Researcher: The target is a UBC core domain-containing protein from Magnoliopsida: MAGRIARLRLAEERRLWRMDHPHGFVAKPETAPDGSVNLMVWHCFIPGKPASDWEGGYYPMTIHFSENYPFMPPKCKFPQGFFHPNVYPSGKVCLQSLFNQGHGWSPTITVKEILIAIPYLLDWPSPNYKAQTDSYNMYIQDNAEYRRRVRQQAEQYPAFF

The starting binder is a nanobody: EVQLLESGGGEVQPGGSLRLSCAASGFTLSDNGMSWYRQAPGKQREWVSYINTDGSTFYAESVKGRFTISRDNAKNTLYLQMSSLRAEDTAVYYCAKLDLSKAFRLFTDESYVWGQGTLVTVKP

Here is the predicted structure of the unmutated complex.
């Protein structure tokens, strides 16, 4: 029973994403070798925000849903070691950093809304959530070096044309 | 007929406590995930808490640590224990049952069976 709600919700979110989504984003549920679809894991590519140091990067991210989705938020994960103040060393995004103070997760928040918010989080880290010590301290104390490291990382994730 | 009847609302001072009840009829409450929602004057209805069939509980960030959702299967009744109440908790509180035949609507108002609500007022 717990996973039925999650799968019904995610099937509808997939349908709506396939019909209409922002240019430059990719989000697809995982497909097993036998052709079956696992709605509980999505593989995404997130474009860097235009006119930011992230521009030109095309960042892979996976989204993992629990059987209690949408009452439990998903887990978003960049590659291990991804450089950002609100991303843990494992690559897991500190999801609270997507919300304004006093706001939080709600079952009405969609995957599309999360994905659209990610480029803005990348460009504007939250100072309230220190998920990764080196990038966080650099962002606060040595912004010129922080920006250099962000641009260096963008070169590691080029768009595929 | 599925029916939900909330009770236990009232006036309370800041920092006070209330327990809300939701009597369910027409279905077995423990076989269904159940939610509390609230609606403050002039605002959209917002999610407060959820209890799953396995007893797992989930809370909106604004109420975490202050509110506790629970149920009594013998009485077919859902509860919301509220403590450390604040002015911003003033709202009409609703219990809600997800209608799985409509779950594809991305958790809109049409996805639920609602009670009539019970008013909680936190006064200065």
């Amino acid at each position: 029973m717990a996973g039925r709600i999650a799968r019904l919700r995610l099937a509808e979110e997939r349908r709506l994403w396939r019909m209409d989504h922002p240019h430059g984003f990719v989000a697809k549920p995982e497909t097993a070798p036998d052709g079956s679809v696992n709605l509980m894991v999505w593989h995404c590519f997130i474009p860097g925000k235009p006119a930011s140091d992230w521009e030109g990067g095309y960042y892979p991210m996976t989204i993992h849903f629990s059987e209690n989705y949408p009452f439990m938020p998903p887990k978003c994960k960049f590659p291990q070691g991804f450089f950002h103040p609100n991303v843990y060393p494992s690559g897991k995004v500190c999801l609270q950093s997507l919300f304004n103070q006093g706001h939080g997760w709600s079952p009405t928040i969609t995957v599309k809304e999360i994905l659209i918010a990610i480029p803005y989080l990348l460009d504007w880290p939250s100072p309230n959530y220190k998920a990764q010590t080196d990038s966080y301290n650099m962002y606060i104390q040595d912004n010129a070096e922080y920006r250099r490291r962000v641009r260096q990382q963008a070169e590691q994730y080029p768009a595929f044309f | 007929e599925v029916q939900l009847l909330e009770s236990g609302g009232g006036e309370v001072q800041p920092g006070g406590s209330l327990r809300l009840s939701c009597a369910a009829s027409g279905f077995t409450l423990s076989d269904n995930g159940m939610s509390w929602y609230r609606q403050a004057p002039g605002k959209q209805r917002e999610w407060v808490s959820y209890i799953n069939t396995d007893g797992s509980t989930f809370y909106a960030e604004s109420v975490k640590g202050r509110f506790t959702i629970s149920r009594d299967n013998a009485k077919n009744t859902l509860y919301l224990q509220m403590s450390s109440l604040r002015a911003e908790d003033t709202a009409v509180y609703y219990c809600a049952k997800l209608d799985l035949s409509k779950a594809f609507r991305l958790f809109t108002d049409e996805s639920y069976v609602w009670g009539q609500g019970t008013l909680v007022t936190v006064k200065p």

Modeller: Every structure and binding outcome here is computed, not measured.

Researcher: Do the replacements T57→A, F58→N and L100→E make the nanobody bind better?

Modeller: Yes, predicted binding goes up. L100 lies against target R4 and I5, whereas E100 pairs its negative charge with R4 and rests on target L8. F58 covers target N68, F71 and M72; the smaller N58 gives up M72 but hydrogen-bonds to N68. A57 grazes N68, where T57 has no lasting contact. Binder N52 also gains hydrogen bonds to the target backbone at A2 and E67. Better polar pairing probably helps, though no replacement can be credited alone. All three enter the parent sequence, the basis for further comparison.

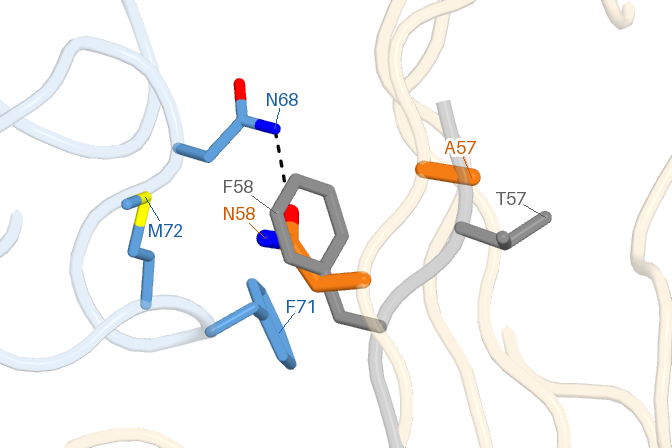
F58→N and T57→A beside target N68, F71 and M72, with old side chains gray, new ones orange and target residues blue. Here and below, any dashes link polar atoms that lie close in one sampled model; only those that persist from model to model count as bonds in the text.

Researcher: What do G33→A, N52→F and E100→A do to binding?

Modeller: They greatly impair predicted binding, and no reliable complex emerges. Phenylalanine cannot supply N52's side-chain hydrogen bonds, alanine cannot keep E100's salt bridge, and A33 adds bulk near target I5. Any of these could be responsible.

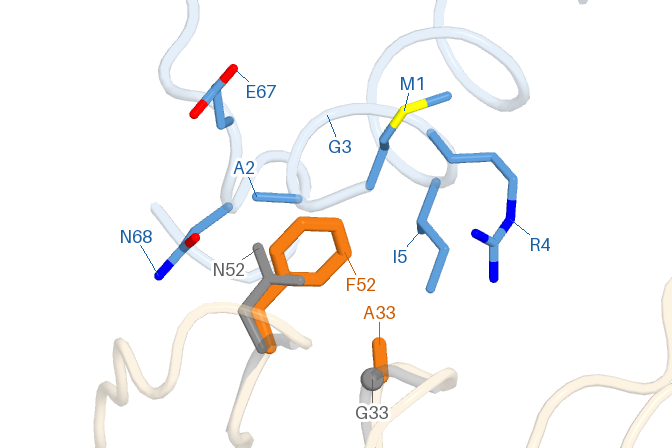
N52→F and G33→A, overlaid on the parent pose near target A2, I5, E67 and N68.

Researcher: Are D31→T, N58→D and F104→V enhancing, neutral or detrimental for affinity?

Modeller: Strongly detrimental in the prediction, with the binder's placement uncertain. In the parent sequence, D31 has a backbone hydrogen bond with target R4, and F104 leans on target E12. Valine may fall short of E12, while D58 would put a charge beside target F71's nonpolar ring.

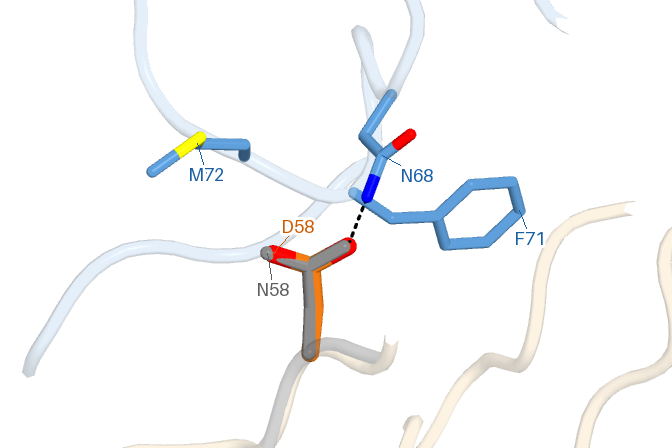
N58→D beside target N68, F71 and M72.

Researcher: Does G33→Y alone improve binding?

Modeller: No, it is predicted to bind far worse, without a dependable pose. G33 just brushes target I5, so there is probably no room for a large ring.

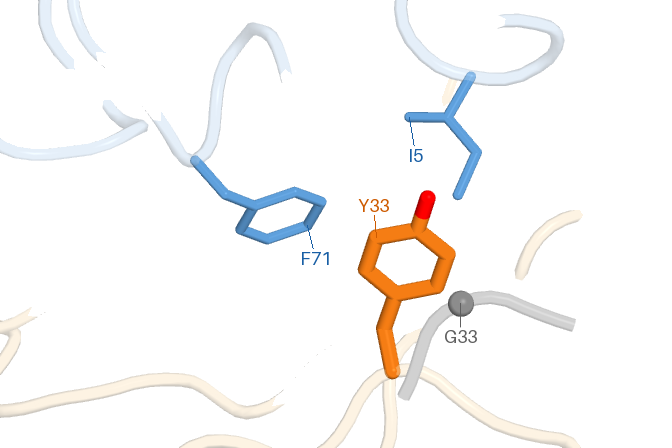
G33→Y near target I5 and F71.

Researcher: Explain what N58→F, F104→Y and F107→Y do.

Modeller: They severely impair modelled binding, and the binder shifts. F107 nestles among target I5, R9, P70 and F71, but Y107 only skims R9, suggesting that this largely nonpolar site disfavors a hydroxyl. Y104 merely grazes target L8 and E12. F58 loses the hydrogen bond to target N68, and binder N52 releases the target backbone.

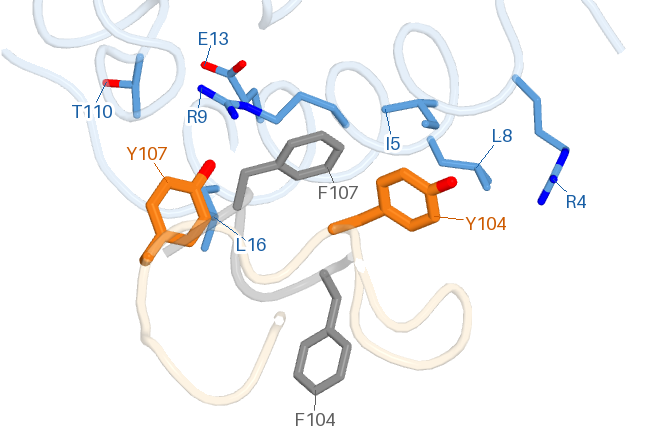
F107→Y and F104→Y near target I5, L8 and R9, with the old binder overlaid on the new pose.

Researcher: How would you classify N58→Y, F104→L and F107→L?

Modeller: Highly detrimental to predicted affinity. The new contacts are uncertain, but the design removes the amide that bonds to target N68 and two packing rings, which leucines may replace poorly. The parent sequence stands.

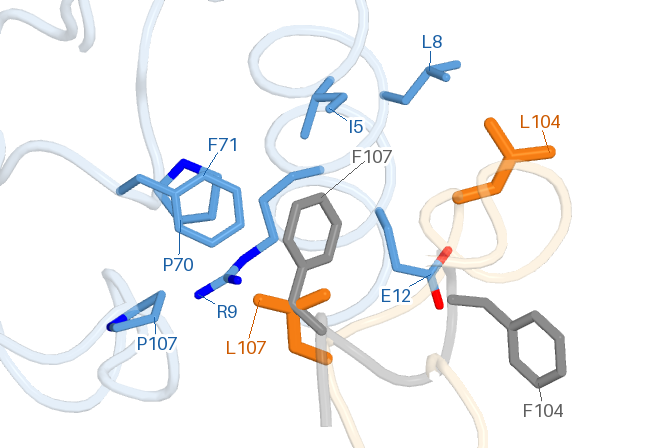
F107→L and F104→L near target I5, R9, E12 and F71.

Researcher: Does F104→Y by itself help?

Modeller: Yes, computed binding improves. Both rings rest on target E12, so the contacts don't explain the gain. It does suggest that the earlier design containing Y104 suffers from its other replacements. Y104 joins the parent sequence.

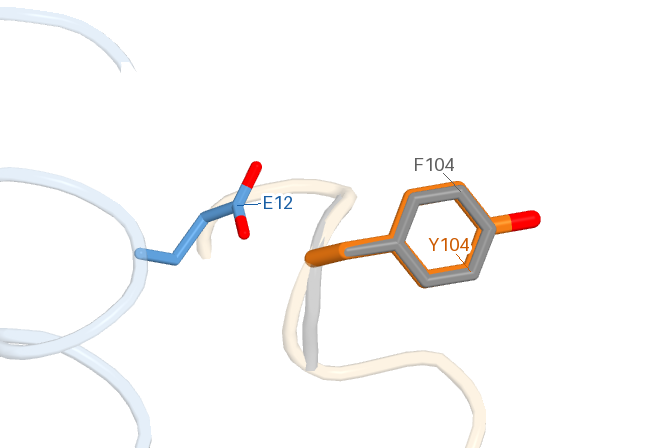
F104→Y beside target E12.

Researcher: What does T53→G do?

Modeller: It sharply impairs predicted binding. T53 only brushes target M1 and A2, yet with glycine both that touch and neighboring N52's bonds to the target backbone disappear. Glycine's flexibility may loosen the binder's CDR2 loop, which carries both positions.

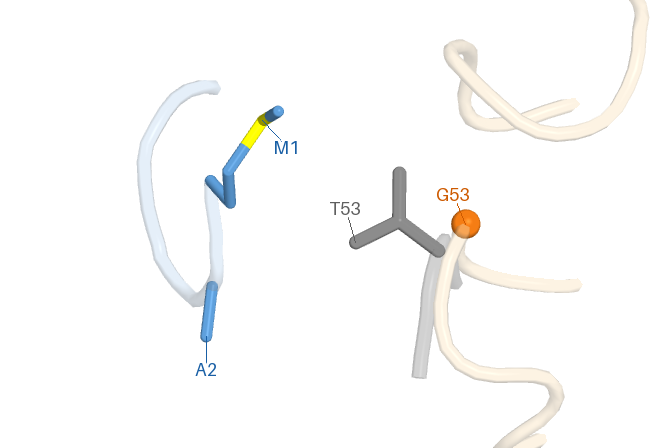
T53→G near target M1 and A2.

Researcher: Where do N58→Q, E100→Q and Y104→F fall: enhancing, neutral or detrimental?

Modeller: Very detrimental to expected affinity, with no trustworthy pose. Q58 lengthens the side chain facing target N68, Q100 removes the charge facing target R4, and F104 undoes a favorable replacement. Each may contribute.

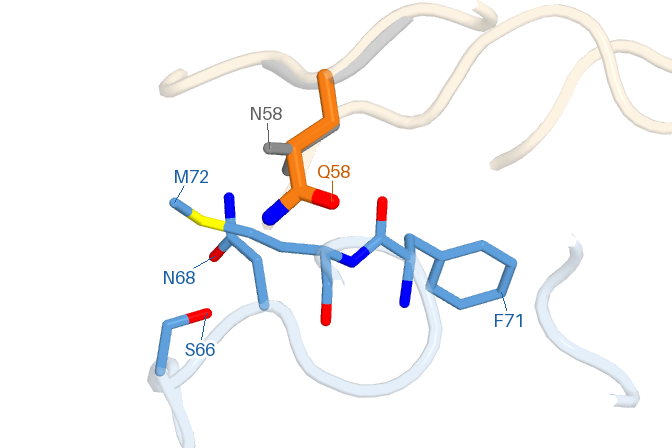
N58→Q, overlaid on the parent pose beside target N68, F71 and M72.

Researcher: Do S35→Y, N52→Q and T53→N strengthen binding?

Modeller: No, predicted binding is much worse, and the arrangement is unresolved. S35 lightly touches target F71, so tyrosine may crowd it. Q52 keeps an amide but may overshoot N52's partners, especially with its neighbor changed.

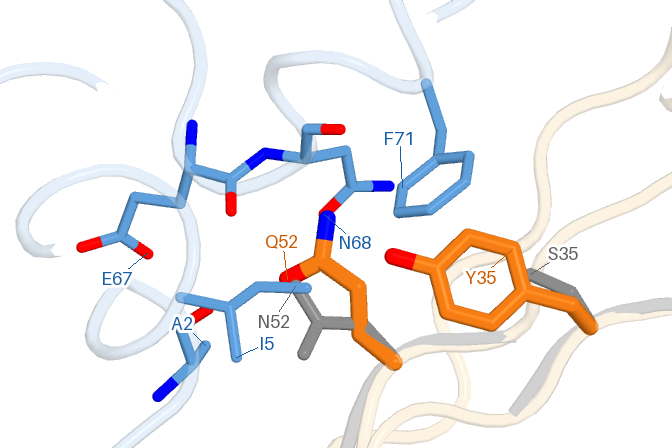
N52→Q and S35→Y, overlaid on the parent pose near target A2, E67, N68 and F71.

Researcher: What happens with N32→Y, N58→F and D109→E?

Modeller: They greatly impair computed binding. Binder positions 32 and 109 make no lasting target contact before or after. F58 lies on target N68 and M72 without N58's hydrogen bond, and binder N52 loses the target backbone. That points to position 58 without isolating it.

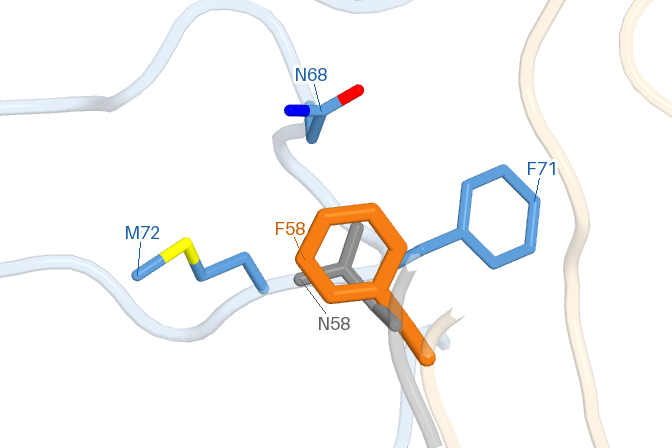
N58→F beside target N68, F71 and M72.

Researcher: How do you rate D54→S, N58→F and Y104→H?

Modeller: Strongly detrimental, as modelled. S54 removes a negative charge close to target E67, but also D54's packing on target A2. H104 still meets target E12. The hydrogen bond from binder 58 and N52's bonds to the target backbone vanish again, plausibly outweighing any relief from repulsion.

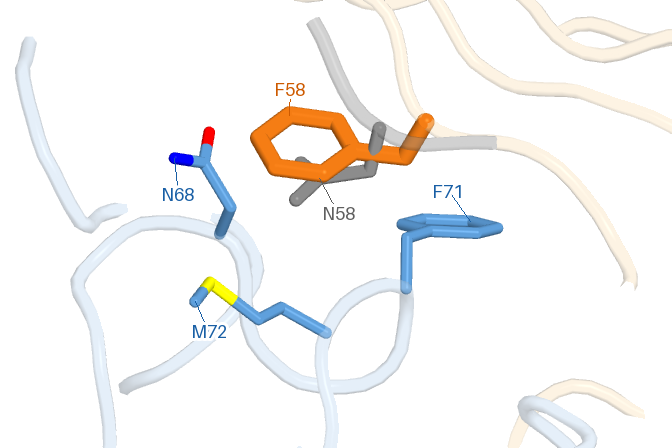
N58→F with target N68, F71 and M72.

Researcher: Does S56→Q give tighter binding?

Modeller: No, predicted binding weakens. S56 hydrogen-bonds to target N68, whereas Q56 only grazes it, and binder N52's links to target A2 and E67 break. A short polar side chain seems to fit better.

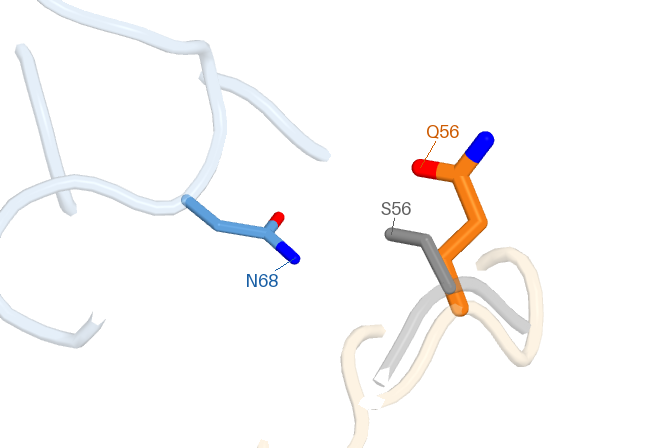
S56→Q beside target N68.

Researcher: Explain the effect of Y112→L.

Modeller: It impairs modelled binding. Y112's light touch on target F71 goes, as does binder L98's packing against target I5. The ring may brace the binder's CDR3 loop.

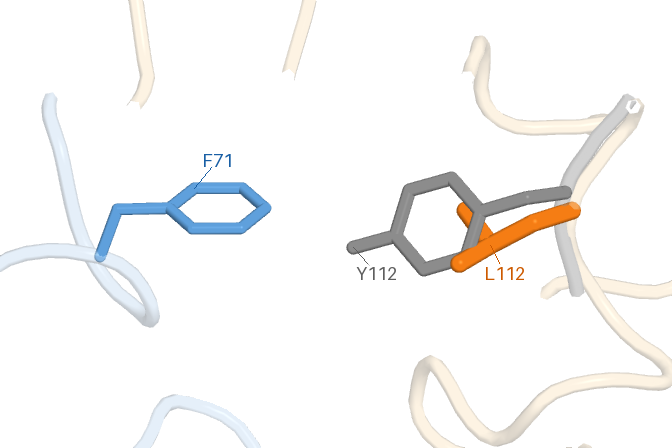
Y112→L near target F71.

Researcher: Classify N58→F, A103→S and F107→L.

Modeller: Highly detrimental to predicted affinity. Of F107's broad packing, L107 retains just a glancing contact with target R9. S103 loses alanine's faint contact with target L8, and F58 again accompanies the loss of CDR2 hydrogen bonds. Both loops probably contribute.

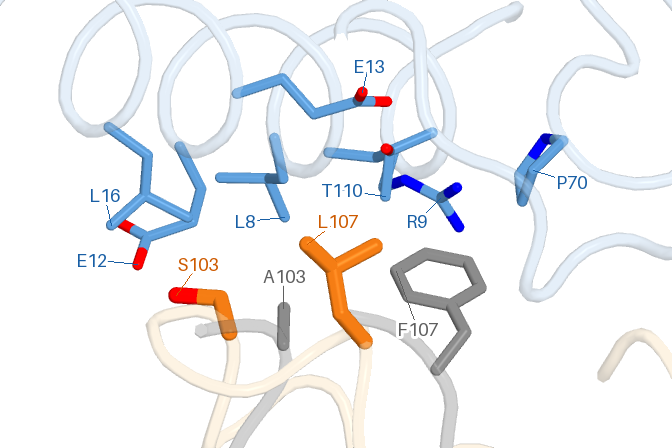
F107→L and A103→S near target L8, R9 and P70.

Researcher: Is binding better with N52→H, T53→I and L106→W?

Modeller: No, it is expected to be far worse, and the binder cannot be placed reliably. Histidine may not reproduce N52's hydrogen bonds, I53 alters its neighbor, and tryptophan may be too bulky where L106 meets target E12 and L16.

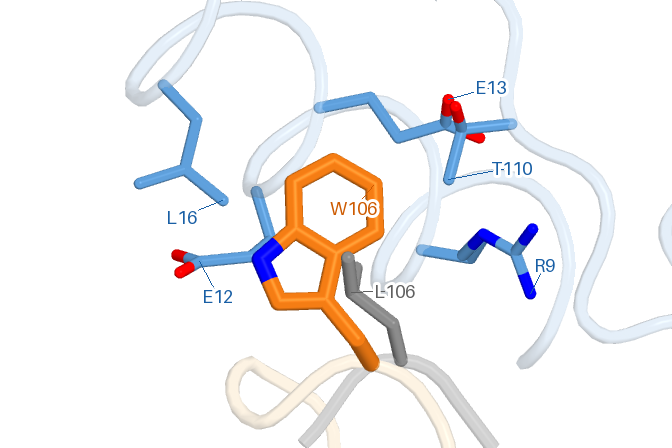
L106→W near target R9, E12 and L16.

Researcher: What does L106→Q do?

Modeller: It impairs predicted binding. L106 lies against target E12 and L16 and has a backbone hydrogen bond with target R9; Q106 only skims E12. Binder Y104 and F107 lose their packing on target E12 and F71, respectively. A new hydrogen bond from binder T53 to target A2's backbone apparently cannot compensate.

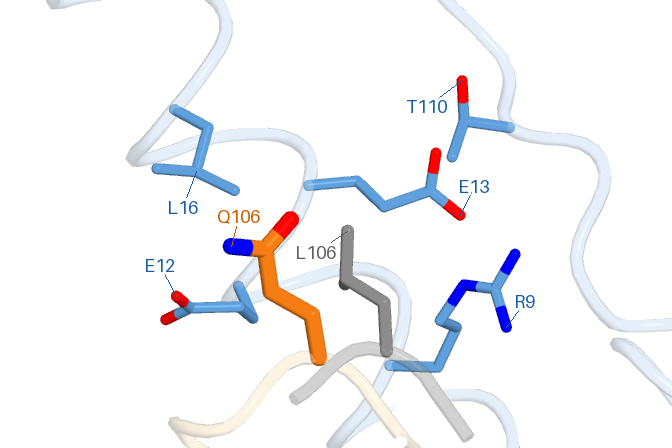
L106→Q near target R9, E12 and L16.

Researcher: Which design is best overall?

Modeller: The one carrying T57→A, F58→N, L100→E and F104→Y, which has a confidently modelled interface and far better predicted binding than the start: EVQLLESGGGEVQPGGSLRLSCAASGFTLSDNGMSWYRQAPGKQREWVSYINTDGSANYAESVKGRFTISRDNAKNTLYLQMSSLRAEDTAVYYCAKLDESKAYRLFTDESYVWGQGTLVTVKP

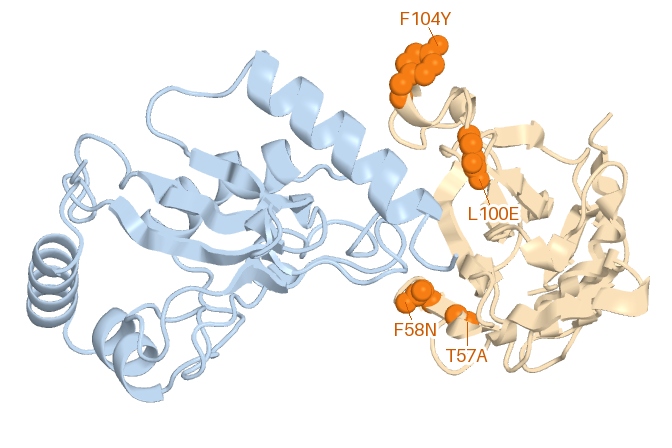
The final complex, with the target pale blue, the binder pale orange and the replaced side chains as orange spheres.

Researcher: What does this target want from a binder?

Modeller: The predictions favor short polar side chains in CDR2: N52, S56 and N58 hydrogen-bond to target N68, and N52 also holds the target backbone at A2 and E67. They favor an acidic residue at binder 100, opposite target R4.

Hydrophobic and aromatic packing supplies the rest. Binder W47, Y50 and F107 meet target F71, binder L98 and F107 cover target I5, and binder Y104 and L106 rest on the target helix bearing E12. Binder T53 and Y112 are worth keeping despite their faint contacts.

In the binder, the predictions argue against a large ring at 33, glycine at 53, and glutamine at 56 or 106. They also disfavor replacing N52, N58, E100 or F107, though that evidence comes only from combined replacements.